A minibinder against a cupin type-2 domain-containing protein

A methionine on a β-strand, with phenylalanines and valines for company, marks the binding site on this cupin type-2 domain-containing protein from the Terrabacteria group. All structures and outcomes here are computed predictions, and none has been tested by experiment.

Target sequence: MAADEFDQIFPLGEKNDSFAQYFTGQSYLAPLASGSVPVSNVSFEPGCRNNWHVHHGTAGGGDQILMCTAGSGWYQAEGEDAVSMEPGTVVRVPAGTKHWHGAKADSWFSHVAFITPGEDVSNEWLEPVTDEVYGRLPPNGANA

Starting binder: VISLLDLPGAKEALRGRSKDEVAILAVKVALDYFERQGNMPETVAALRKTLAEGRERARRKQQ

Structure prediction before any mutation:
């Protein structure tokens, strides 16, 4: 399925070249708000996912808010089962949590996201989510 | 992790809503957050525009 045929009501944006080294597969980034707290719609092709990563921050900062807007995806925190993300799923990832998110194997996935502002907010990108880890998940199933 | 569909009473209230309507509500969560901050008027305006454009696209799909 071509990128412009993915059925969603928020913009697809452009290929996410700036962060491609931290993704397996192709994602797209559409800025929705630019400023001190960027808000973006991020779309993932089937099988696309980011690396394990951590958002850091204090004084309320560094939480990532993910809101699934189209398709079907996974969210997984280290040491926990993967959680299915469907339109309407909202995940608050507390600062300091090692996690990843991305599309299911046979579905596109989009979410709107931002990181809460605060002190010392930063991102730490870690290892890729391997095909072995990813392949254990159902291609279009519910929570693992 | 929370789904809008899992809030108390929400499954019944949201039953039959399209995925587009649910997506609009999810983005409204972001808007409500920034409105409560009280000091991010440009972000609030941008998200209001995003929601308005999303609602229009959803409406056109249902003609």
């Amino acid at each position: 399925m071509a990128a412009d045929e993915f059925d969603q009501i928020f913009p697809l944006g452009e290929k996410n070249d700036s962060f491609a080294q931290y993704f397996t597969g192709q994602s797209y980034l559409a800025p929705l708000a630019s400023g001190s707290v960027p808000v973006s719609n991020v779309s993932f092709e089937p099988g696309c996912r980011n690396n394990w990563h951590v958002h850091h921050g204090t004084a309320g900062g560094g939480d990532q808010i993910l809101m699934c807007t189209a398709g079907s995806g996974w969210y997984q925190a280290e040491g926990e089962d993967a959680v299915s993300m469907e339109p309407g799923t909202v995940v608050r990832v507390p600062a300091g949590t090692k996690h990843w998110h991305g599309a299911k194997a046979d579905s596109w996935f989009s979410h709107v996201a931002f990181i809460t502002p605060g002190e010392d907010v930063s991102n730490e990108w870690l290892e890729p989510v391997t095909d072995e880890v990813y392949g254990r998940l159902p291609p279009n199933g519910a929570n693992a | 992790v929370i789904s809008l569909l899992d809030l108390p009473g929400a499954k019944e209230a949201l039953r039959g809503r399209s995925k587009d309507e649910v997506a609009i509500l999810a983005v409204k969560v972001a808007l409500d957050y920034f409105e409560r901050q009280g000091n991010m008027p440009e972000t609030v305006a941008a998200l209001r525009k995003t929601l308005a454009e999303g609602r229009e696209r959803a409406r056109r799909k249902q003609q």

That methionine is M67, and the binder's second helix covers it with A30. Binder V27 and F34, on the same helix, meet target F10 and F114, while the third helix runs past target A33, L32 and I9. The binder's N-terminal loop makes backbone hydrogen bonds to the target strand carrying G88 and V90. Each mutant is compared with the parent, meaning the best design up to that point, and swaps always name binder residues.

1. A58Y, in the third helix, is favored by the calculation. The alanine only grazes target I9, whereas the tyrosine packs against it. The longer side chain probably helps by covering a hydrophobic residue that a methyl group can hardly reach. This mutant becomes the parent.

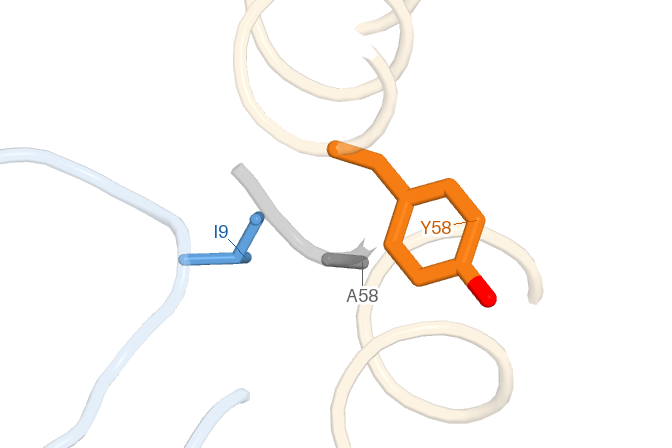
A58Y beside target I9, with the old side chain in gray, the new one in orange and the target in blue. Here and below, any dashes link polar atoms that lie close in one sampled model; a bond that most other predictions lack is treated as absent in the text.

2. The calculation favors T43V, also in the third helix, and the swap is kept. Threonine rests on target F114, and valine holds that contact while adding target V37 and P117. The two are similar in shape, so the likely benefit is a methyl in place of a hydroxyl in nonpolar surroundings. Elsewhere, binder M40 gains contact with target G60, and binder K19 loses its salt bridge to target D7.

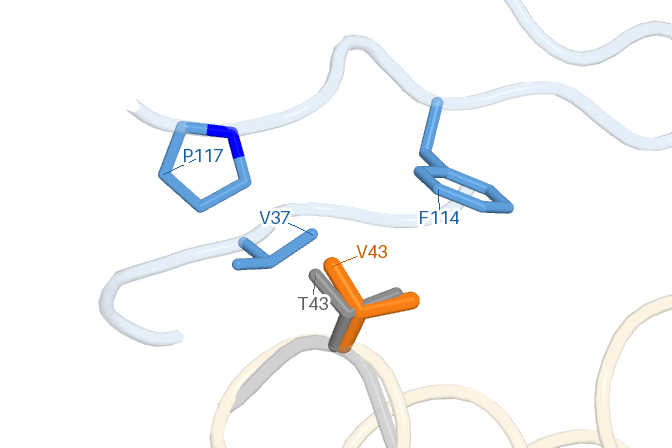
T43V among target V37, F114 and P117.

3. Y58Q comes out level with the parent, so tyrosine stays. Glutamine lies against target I9 as tyrosine does, which suggests that reach matters more here than an aromatic ring. Binder K19 also recovers its salt bridge to target D7, and binder V29 meets target V90.

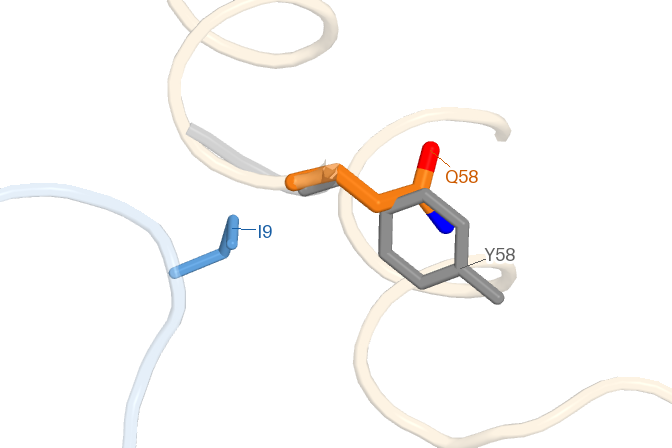
Y58Q next to target I9.

4. L4V, in the N-terminal loop, makes no appreciable difference. In this parent the leucine has no lasting contact with the target, while valine sits against target G88 and forms a backbone hydrogen bond with it. Leucine makes that same bond in the starting design, so it is not peculiar to valine. The parent keeps L4.

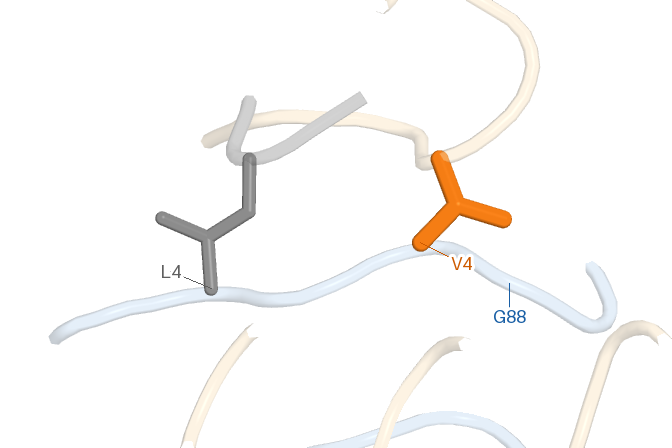
L4V near target G88, with the old binder superimposed on the new pose.

5. The calculation is indifferent to V22A in the second helix, and the swap is dropped. Both side chains lie against target P87, so a single methyl seems enough for this contact. Binder K19 gains contacts with target D7 and P87 without lifting the mutant above the parent.

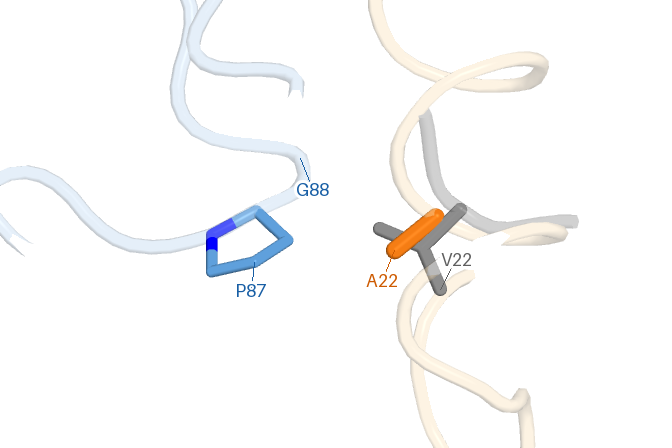
V22A with target P87 and G88.

6. K28R is neither favored nor disfavored, and lysine remains. Neither residue holds a contact with the target from this second-helix position, and the positive charge is conserved. The salt bridge from binder K19 to target D7 appears again, with no net benefit.

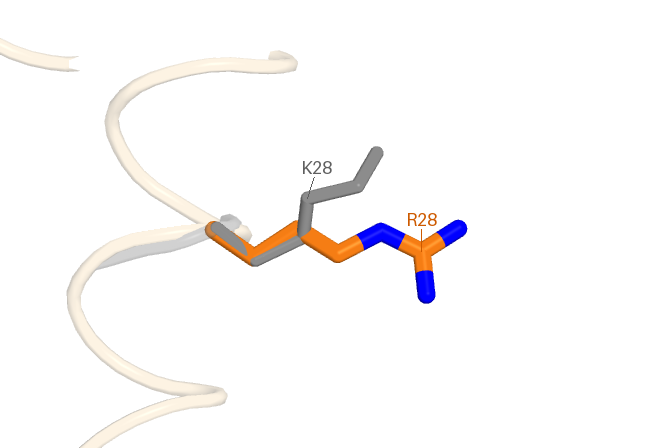
K28R, with no target residue near enough to be drawn.

7. With L4W, the design fares about as well as the parent. Tryptophan reaches target V90 where leucine has no settled partner, and binder V29 and K61 pick up target V90 and I9, respectively. Neither a smaller nor a larger hydrophobic residue offers an advantage at position 4, so leucine stays.

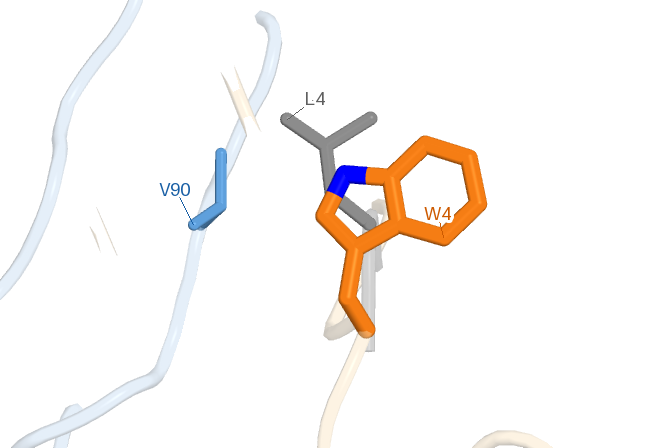
L4W by target V90, with the old binder overlaid on the new pose.

8. A26V, in the second helix, is a neutral swap and is not carried forward. Alanine contacts target G88, and valine extends to target M67 as well. However, binder A30 loses its own contact with M67, so the mutant may simply trade one way of covering the methionine for another.

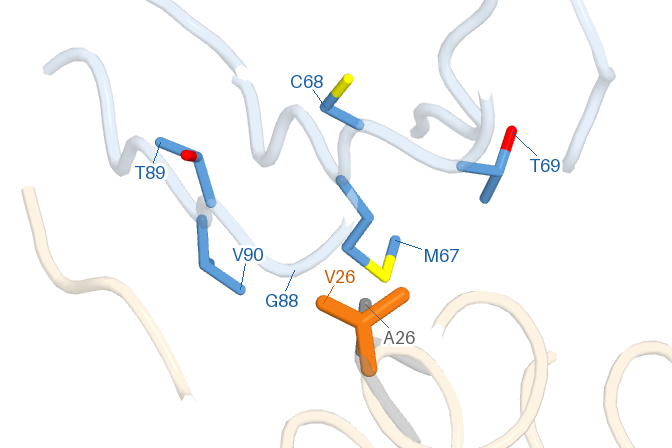
A26V facing target M67, C68, T69, G88, T89 and V90.

9. S3N leaves the design's standing unchanged. Serine brushes target V90, and asparagine brushes target G88 and T89. Both can form hydrogen bonds, but neither finds a steady partner on the target strand, which may be why the choice matters little. Serine is retained.

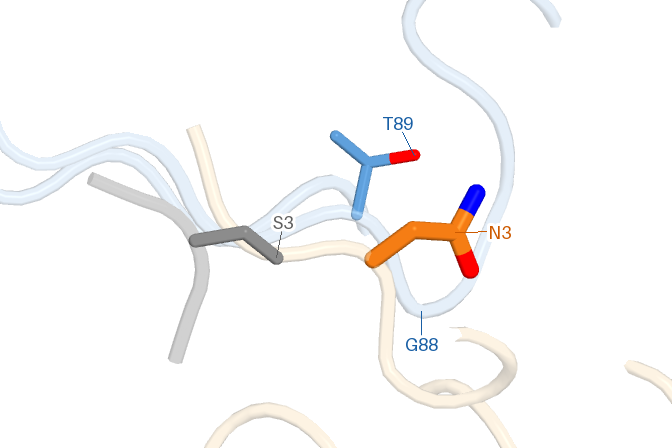
S3N near target G88 and T89, with the old binder superimposed on the new pose.

10. The calculation shows no preference between I2V and the parent. Isoleucine makes only glancing contact with target V91, and valine is similarly loose against target V91 and R92. There is apparently little packing to lose by removing one carbon, and I2 stays.

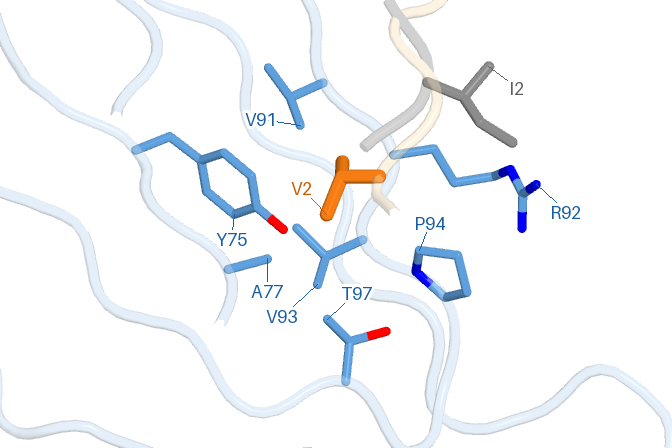
I2V near target Y75, V91, R92 and V93, with the old binder overlaid on the new pose.

11. M40H, in the loop between the second and third helices, is roughly a tie. Methionine lies against target G60 and T116. Histidine keeps both contacts, adds target P117 and forms a hydrogen bond to the G60 backbone. The cost of taking a polar ring out of water may offset these additions. The parent keeps methionine.

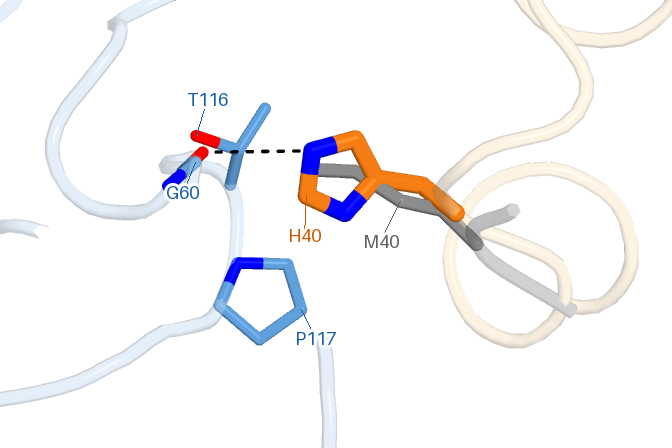
M40H with target G60, T116 and P117.

12. L5T is favored by the calculation and becomes the parent. Leucine has no stable contact, whereas threonine forms hydrogen bonds to the backbone of target G88 and V90, and its own backbone pairs with V90. A short hydroxyl-bearing side chain suits the exposed peptide groups of a strand edge, and plausibly fastens the N-terminal loop there. Binder I2 now rests on target R92, binder L14 replaces A26 in packing against target G88, and binder K19 regains its salt bridge to target D7.

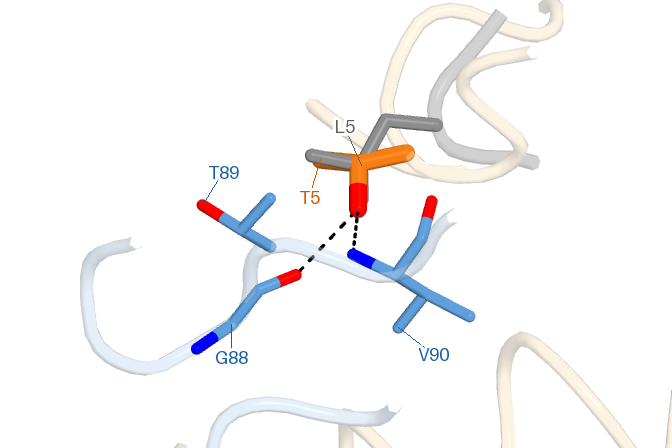
L5T alongside target G88, T89 and V90.

13. I2L has no clear effect, and isoleucine is kept. Both residues make a backbone hydrogen bond with target R92, but only isoleucine also packs against it. Losing that packing costs little, which suggests that the main chain does most of the work at this position.

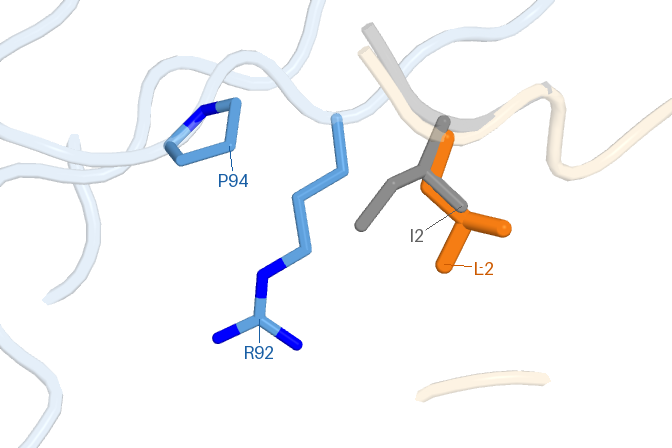
I2L beside target R92 and P94.

14. The calculation strongly disfavors T50R, in the third helix, and the parent stands. Threonine nestles among target F10, L32 and V39. Arginine keeps only L32, adding a hydrogen bond to its backbone, and the binder shifts on the target. At the N-terminus, binder I2 moves its backbone pairing from target R92 to V90, while binder L4 loses its pairing with V90. A long, charged side chain probably cannot fit this hydrophobic patch without displacing the rest of the interface.

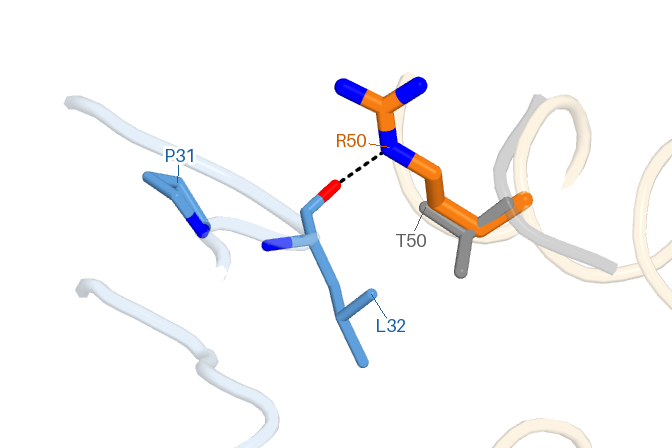
T50R by target P31 and L32, with the old binder superimposed on the new pose.

15. A10V, in the first helix, is favored over the parent and is carried forward. Neither alanine nor valine has a persistent contact with the target, so the contacts do not explain the result. Better packing within the binder is one untested possibility.

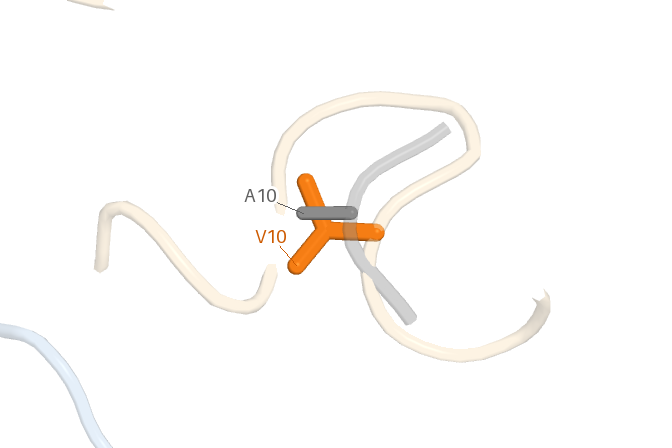
A10V, with no target residue close enough to show.

16. K49E, a charge reversal in the third helix, ranks alongside the parent. Glutamate leans on target A33 just as lysine does. An alanine side chain has no charge to complement, so the aliphatic stem of either residue presumably serves. Lysine stays.

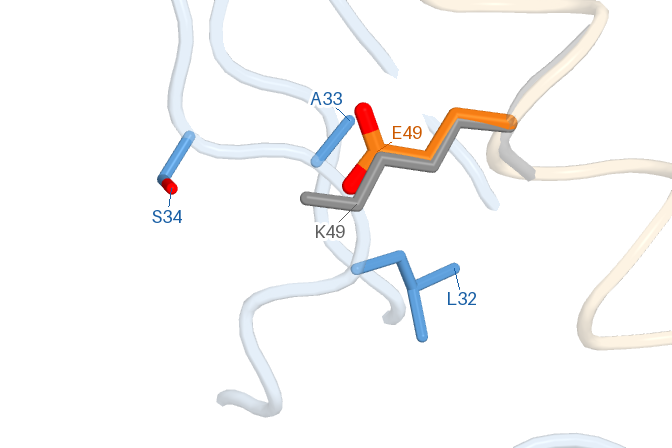
K49E with target L32, A33 and S34.

17. For K49R, the calculation finds essentially no change. Arginine gives up lysine's packing against target A33 and makes a hydrogen bond to the backbone of target S34. The exchange appears even, and the swap is not adopted.

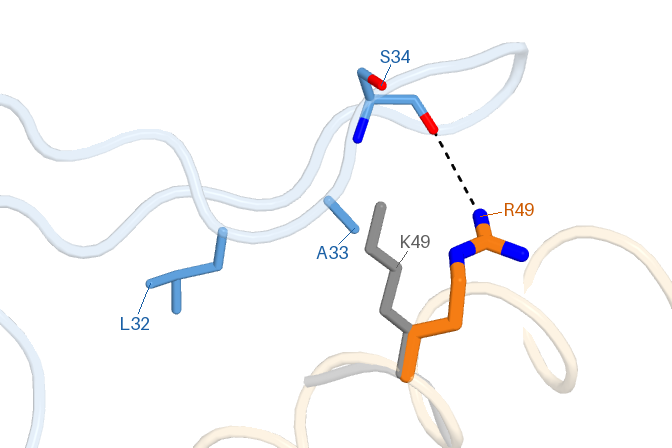
K49R with target L32, A33 and S34.

18. A26I is disfavored by the calculation, so alanine remains. In this parent, alanine lightly touches target M67, C68, G88 and V90. Isoleucine presses on M67, G88 and V90, but binder V29 loses target V90 and binder A30 loses target M67. Since valine is tolerated here in an earlier parent, the likely explanation is a size limit, beyond which the side chain props its neighbors away from the sheet.

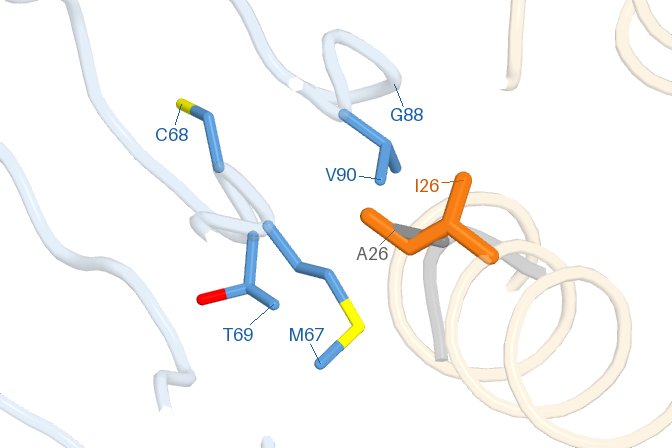
A26I facing target M67, C68, T69, G88 and V90.

The best design of the series is mutant 15, which combines A58Y, T43V, L5T and A10V. The calculation favors it over the start by a wide margin and predicts its interface with confidence.

Final binder: VISLTDLPGVKEALRGRSKDEVAILAVKVALDYFERQGNMPEVVAALRKTLAEGRERYRRKQQ

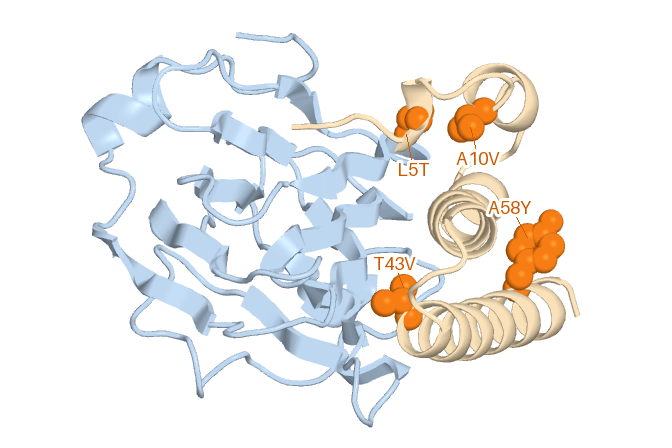
The whole final complex, with the target in pale blue, the binder in pale orange and the side chains changed by L5T, A10V, T43V and A58Y as orange spheres.

Against this target, the predictions favor a binder that covers the hydrophobic sheet closely and pairs with the strand at its edge. Binder V27, A30, F34 and L47, none of them varied here, cover target F10, M67, I65 and F114. Position 43 does better with valine than threonine against target V37, F114 and P117, and position 58 with a side chain long enough to reach target I9, whether tyrosine or glutamine. Along target G88 to R92, the favored arrangement uses the backbone of binder residues 2, 4 and 5, with threonine at 5 adding side-chain hydrogen bonds. Valine is preferred to alanine at binder position 10, for no reason evident at the interface.

The swaps tried at binder positions 2, 3, 4, 22, 28, 40 and 49 change little, and the salt bridge from binder K19 to target D7 comes and goes without tracking the outcome. The predictions argue against bulk where the helices lie close to the sheet. They favor keeping position 26 no larger than valine, and keeping a compact residue such as threonine at position 50, where arginine brings the largest setback of the series.